# Swaps in a minibinder against an HPF/RaiA family protein

The target is an HPF/RaiA family ribosome-associated protein from an Acidobacteriota bacterium.

Target sequence: MGVSIELQNLGDAQLCREITAQVEHALSDRRGAWRVSIAASRASENWEMRIEGPHGFERSYSLAGSAGEHQPEAIRRLIAQLVPPNRLP

Starting binder: NLSSSEEEAIEELEEMLLDLEEVLIFDLENGIPMSKKNIKKALKIIKKLMKAVKKRDKKKIKKLLKKYKKDFKELGLEKYYKVAEKIVKKMFN

Predicted starting complex, target first:
């Protein structure tokens, strides 16, 4: 499994563990190396998520706490909407 | 005939193009952010490249990749182009 996760300035250690588990779950069946970073910002209540995958795949998403997007399960669903499923063999 | 290292490079490019095609189809189906016109243009370019890849025609692959360099940049796919360019270089080493 090639999922690397970096969480910055999210504060709550248990929340970070739950987010890490959900991100790993969302990407565990993907081929290749994946990297996800989520960072809080002083300038906004939004967290900035970046997803990197094979061959230069990149998606960015601004997670709004007011929309419930800081919840671990919501992050998993958003990753599923931003990252295509594996190709069938 | 191709050497085993050249065959590996062509297979690597095939995998990259299949992944990119899947990303573009996914984006088209889910309305994600590039215009449908640009996604369809990118898919047409990918199909032409894939045709040359399936024929194992390394000279055609290089020619087509160079032909579409500007299109990749304009379509926001420059990172994919750089990866493909490195793979094609292996085909001629």
């Amino acid at each position: 499994m090639g999922v690397s996760i970096e969480l910055q300035n999210l504060g709550d250690a248990q929340l970070c563990r739950e987010i890490t588990a959900q991100v790993e779950h969302a990407l565990s069946d993907r081929r290749g190396a994946w990297r996800v970073s989520i960072a809080a910002s002083r300038a906004s209540e939004n967290w900035e998520m970046r997803i990197e995958g094979p061959h230069g795949f990149e998606r960015s998403y601004s997670l709004a706490g007011s929309a419930g997007e800081h919840q671990p399960e919501a992050i998993r669903r958003l990753i599923a909407q931003l990252v295509p499923p594996n190709r069938l063999p | 005939n191709l050497s085993s290292s050249e065959e590996e490079a062509i297979e690597e490019l095939e995998e990259m193009l299949l992944d990119l095609e899947e990303v573009l189809i996914f984006d088209l189906e889910n309305g994600i952010p590039m215009s449908k016109k640009n996604i369809k243009k990118a898919l047409k370019i990918i199909k032409k490249l894939m045709k040359a890849v399936k024929k194992r025609d390394k000279k055609k692959i290089k020619k087509l990749l160079k032909k579409y360099k500007k299109d990749f940049k304009e379509l926001g796919l420059e990172k994919y182009y750089k990866v493909a360019e490195k793979i094609v270089k292996k085909m001629f080493n």

All structures and binding outcomes here are computational predictions, and none comes from an assay.

## Trial 1: F26Y

Swap in F26Y and the binder ends up with about the same predicted binding as the starting design, which remains the template (the best design so far). F26, in binder helix 1, lies against target Q81 through P85, where a helix runs into a loop. Tyrosine adds a hydrogen bond to the Q81 backbone but loses L82 and V83, so gain and loss may cancel.

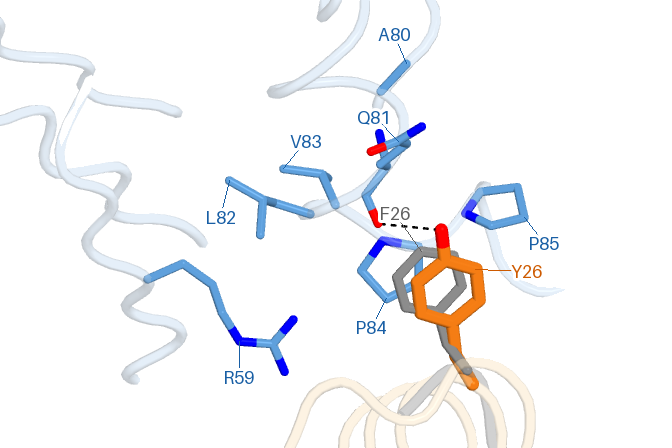
F26Y near target Q81 to P85, with the old side chain gray, the new one orange and target residues blue. Only one of the repeated predictions is pictured each time, with dashes for its possible hydrogen bonds; the text goes by what most predictions agree on, which may be fewer bonds.

## Trial 2: E15D

For E15D, the predicted verdict is favorable. E15, in helix 1, forms a salt bridge with target R87. The shorter aspartate keeps it and also pairs with target R31, apparently placing its charge better between the arginines. E15D enters the template.

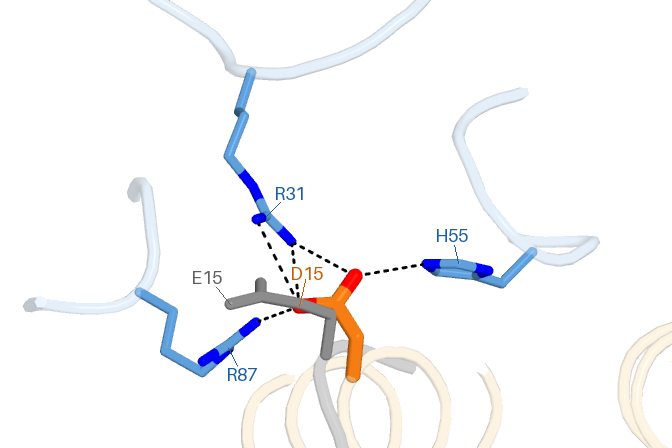
E15D with target R31, H55 and R87.

## Trial 3: F26V and D27Y

Here the swaps are F26V and D27Y, and modelled binding worsens sharply, with no reliable placement of the binder. Valine removes the ring that rests on target Q81 and V83 to P85, while tyrosine removes the charge that pairs with target R59. Either loss could be responsible, and neither swap is kept.

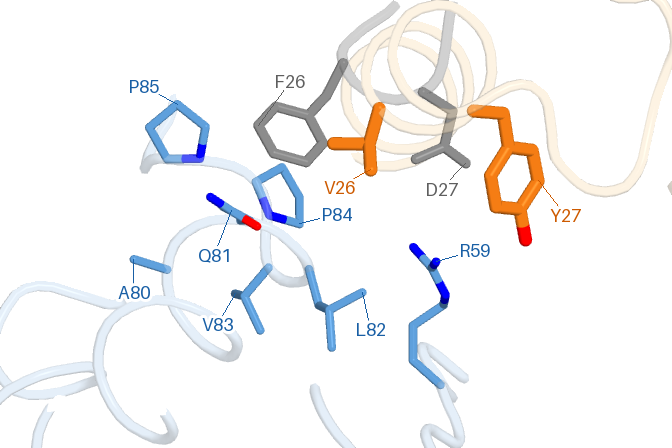
F26V and D27Y with target R59 and A80 to P85.

## Trial 4: V83I

V83I seems to hurt predicted binding and is dropped. Binder V83, in helix 4, touches the target's loop residue H55. Isoleucine's extra carbon may crowd that contact, though the modelled complex is too uncertain to show this.

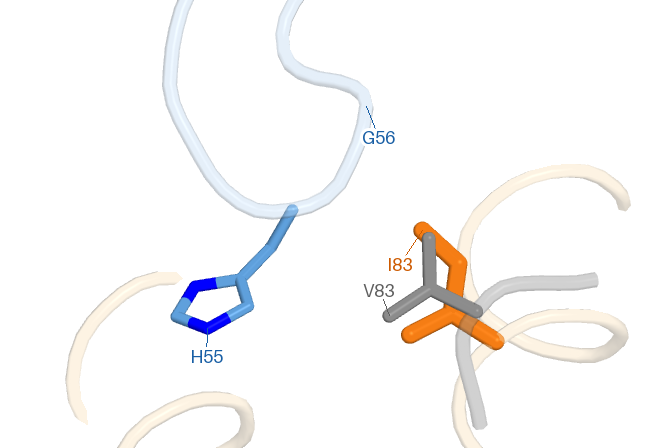
Binder V83I beside target H55 and G56.

## Trial 5: D19E and F26S

If D19E and F26S are engineered into the template, the target is expected to find it a far looser partner. D19, in helix 1, pairs with target R31 and R87 and hydrogen-bonds to H55. A longer acid may fit that network poorly, and serine gives up the aromatic surface at position 26. No dependable complex emerges to separate these effects, and both swaps are discarded.

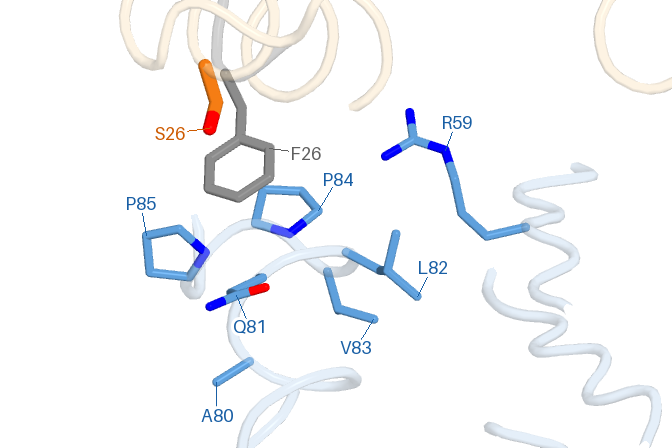
F26S near target Q81 to P85, with the variant laid onto the template's pose.

## Trial 6: M16Y and Y80G

In the presence of M16Y and Y80G, predicted binding appears greatly diminished, and the binder's position becomes uncertain. In the template, M16 of helix 1 meets target H55, while Y80 of helix 4 covers H55, G56 and F57. Glycine removes that cover and may loosen the helix, but the bulkier Y16 could also contribute. The template stands.

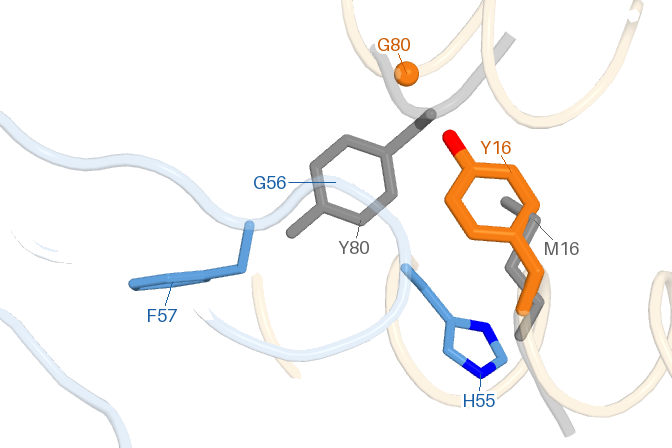
Y80G and M16Y with target H55, G56 and F57.

## Trial 7: F26L

Swap in F26L and the binder is predicted to end up much weaker, with no well-defined docking. Leucine is hydrophobic but lacks a flat face to lay against target P84 and P85. This lone swap suggests that hydrophobicity is not enough here, and F26 stays.

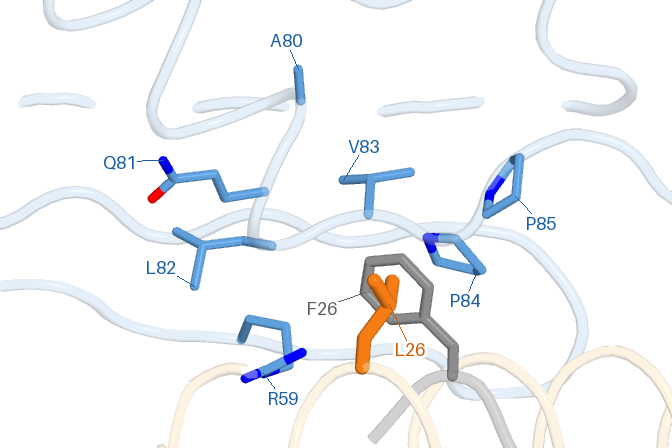
F26L with target A80 to P85.

## Trial 8: D19E and P33L

For D19E with P33L, the computed verdict is strongly unfavorable, and the binder finds no trustworthy fit. Binder P33 sits in a loop without lasting target contact, whereas D19 engages target R31, H55 and R87. D19E recurs from trial 5, which casts suspicion on the longer acid, but leucine could also disturb the loop. Neither is retained.

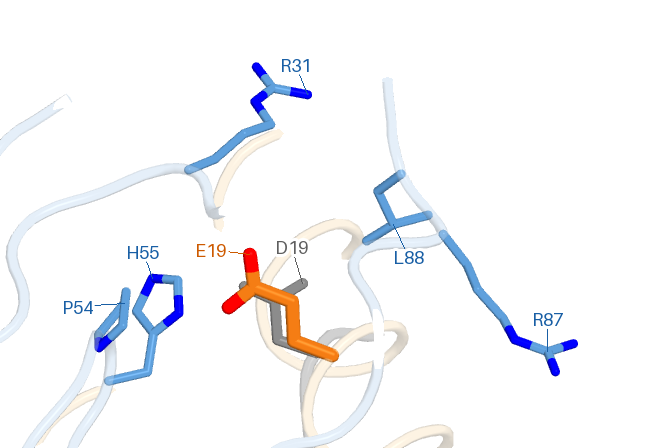
D19E with target R31, H55 and R87.

## Trial 9: E22Q

Here the swap is E22Q, and modelled binding improves. In the template, E22 of helix 1 has no persistent target contact. Glutamine lies against target R87 and hydrogen-bonds to the backbone of P85 and R87, plausibly because its amide can donate hydrogen bonds where a carboxylate cannot. E22Q is carried forward.

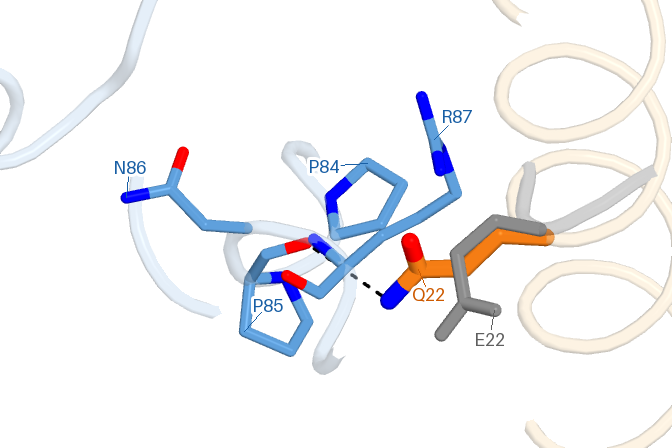
E22Q beside target P84 to R87.

## Trial 10: F26Y and P33G

F26Y with P33G seems to help predicted binding greatly, and both join the template. Y26 keeps the ring contacts with target Q81 and V83 to P85, loses L82, and hydrogen-bonds to the backbone of A80 and Q81. G33, like the proline, makes no lasting target contact. Since F26Y alone was neutral on an earlier template, the gain may depend on a more flexible loop or on the swaps adopted since, and cannot be assigned to either partner.

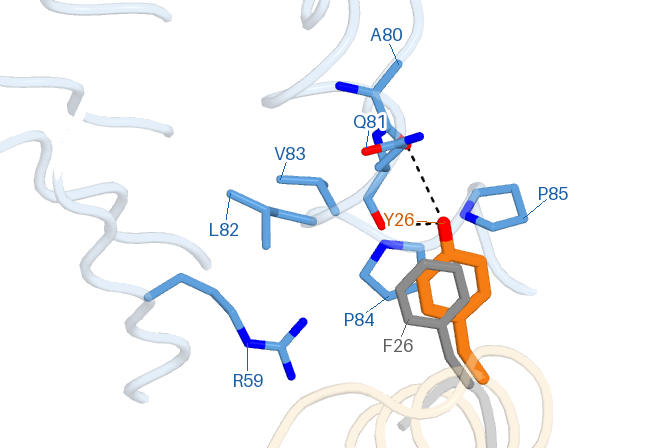
F26Y with target A80 to P85.

## Trial 11: M16F

If M16F is introduced, the target is expected to find the binder a looser partner. Phenylalanine still meets target H55, but binder V23 loses touch with target P84. A rigid ring may shift helix 1 where flexible methionine adapts. M16 stays.

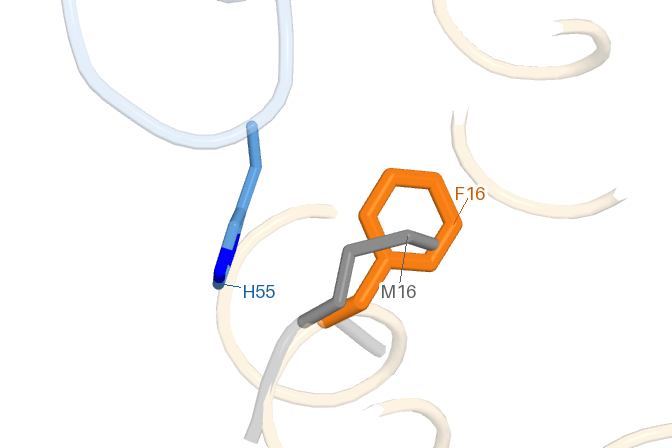
M16F beside target H55.

## Trial 12: V23I

With V23I present, modelled binding appears diminished. Isoleucine keeps valine's contacts from helix 1 to target F57 and P84, yet binder D19 no longer rests against target H55, nor Y26 against target V83. The added bulk may prop the helix away from the surface, and the swap is dropped.

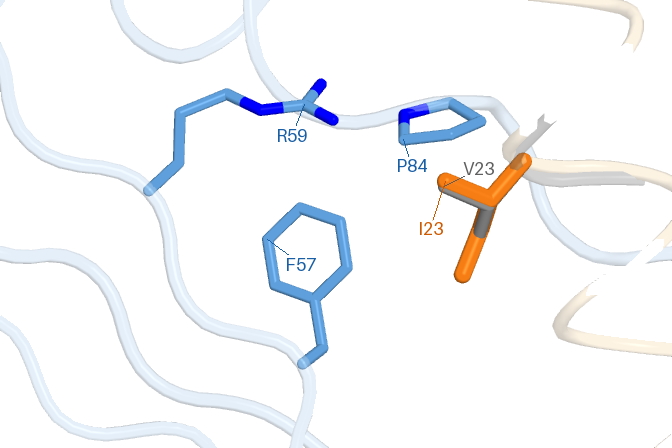
V23I with target F57, R59 and P84.

## Trial 13: Y80H

Swap in Y80H and the binder ends up weaker in the prediction. Histidine retains target G56 but gives up H55 and F57. Binder D19 and Y26 also lose their packing against target H55 and V83, respectively. The smaller, more polar ring probably covers too little of this patch, so the template is unchanged.

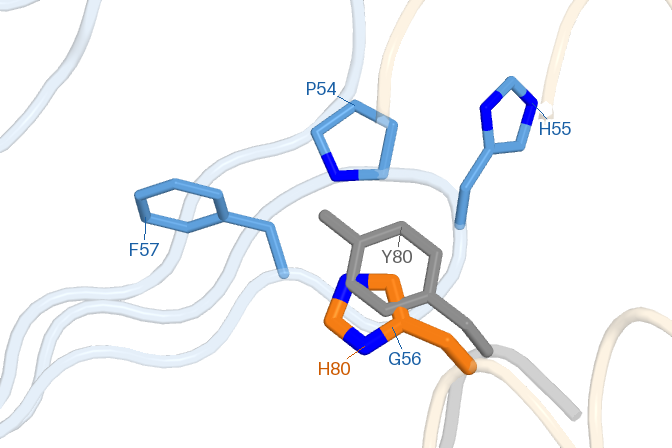
Y80H with target P54 to F57.

## Trial 14: Y26V

For Y26V, the predicted verdict is very unfavorable, and the binding arrangement becomes unclear. Valine can supply neither tyrosine's hydrogen bonds to the target A80 and Q81 backbone nor its broad contact with P84 and P85. As with leucine, the likely problem is loss of the ring. Y26 is retained.

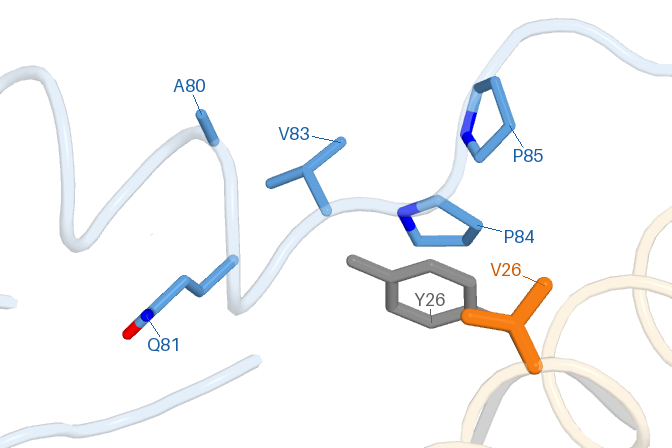
Y26V near target A80, Q81 and V83 to P85, with the variant laid onto the template's pose.

## Trial 15: Y80W

Here the swap is Y80W, and computed binding improves. Tryptophan preserves the contacts with target H55, G56 and F57 and adds a hydrogen bond to the G56 backbone, presumably through its indole NH. Glycine leaves the main chain exposed, which likely suits a broad ring bearing a donor. Y80W enters the template.

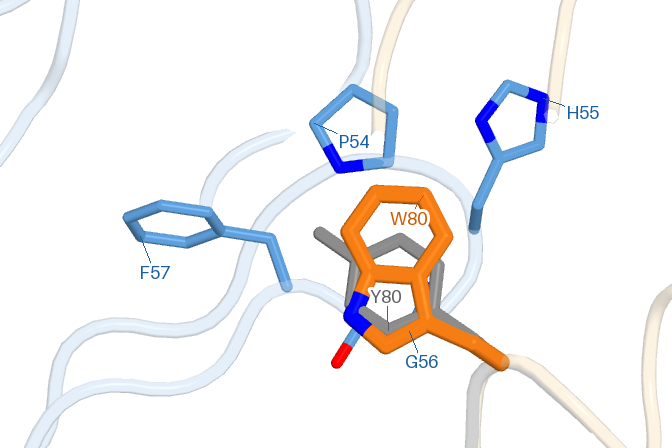
Y80W with target P54 to F57.

## Trial 16: D15S

D15S seems to hurt predicted binding. In this template, D15 holds target R87 through a salt bridge and a backbone hydrogen bond, whereas serine only grazes it. With the glutamate comparison, this suggests that both charge and side-chain length matter. D15 stays.

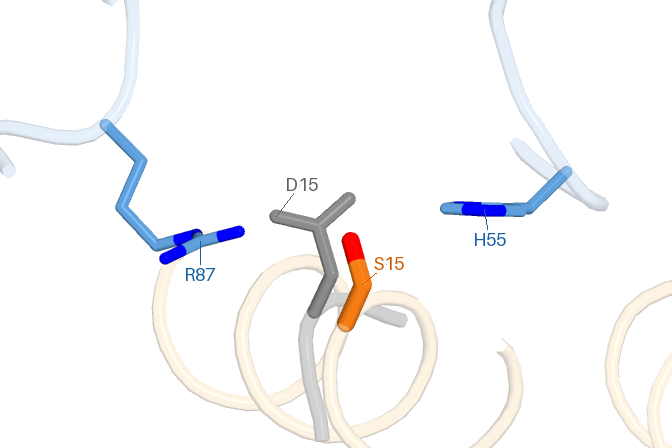
D15S with target H55 and R87.

## Trial 17: L18Y

If L18Y is built into helix 1, the target is expected to find the binder a much looser partner. Tyrosine touches target R87 as leucine does, but binder D15 loses its backbone hydrogen bond to R87, and Q22 loses its hydrogen bond to target P85 and its packing against R87. The large ring may displace this target loop. The swap is not kept.

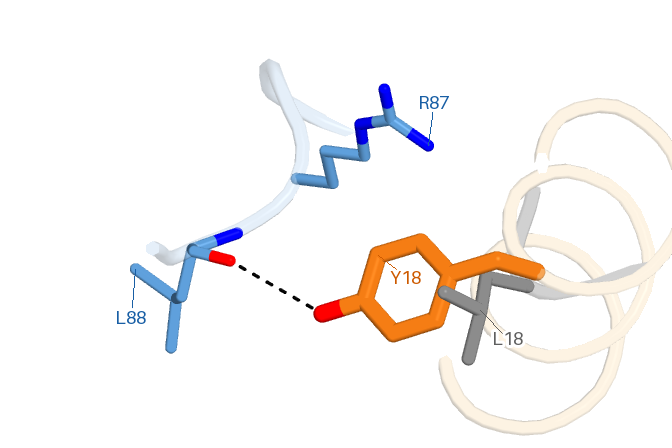
L18Y beside target R87 and L88.

## The final design

The best design is the template from trial 15, carrying E15D, E22Q, F26Y, P33G and Y80W. It is predicted to bind far better than the start, with a confidently modelled interface.

Final binder: NLSSSEEEAIEELEDMLLDLEQVLIYDLENGIGMSKKNIKKALKIIKKLMKAVKKRDKKKIKKLLKKYKKDFKELGLEKWYKVAEKIVKKMFN

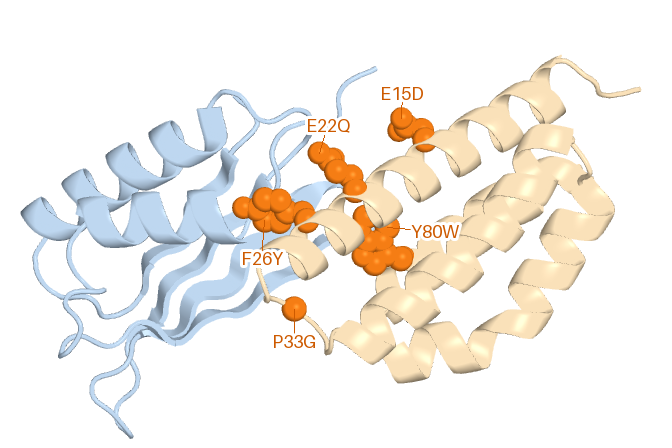
The final complex, with the target pale blue, the binder pale orange and the changed side chains as orange spheres.

## What the target wants from a binder

The predictions favor an aromatic residue on each of two target patches. At binder position 26, tyrosine covers target Q81 and V83 to P85 and hydrogen-bonds to the backbone, although its advantage over phenylalanine appears only alongside G33 on a later template. At position 80, tryptophan covers target H55 to F57 and bonds to the G56 backbone.

Around target R87, they favor a short acid at binder position 15, leucine at 18 and a neutral amide at 22. Binder D19 links target H55 and R87, while binder D27 and K79 pair with target R59 and E58, respectively. These three persist throughout, but none is tested alone.

The predictions argue against leucine or valine at position 26, a smaller ring at 80 and loss of the charge at 15, and more tentatively against lengthening D19. They also disfavor extra bulk at binder M16, L18, V23 and V83, where the original hydrophobic side chains appear to fit best among those tried.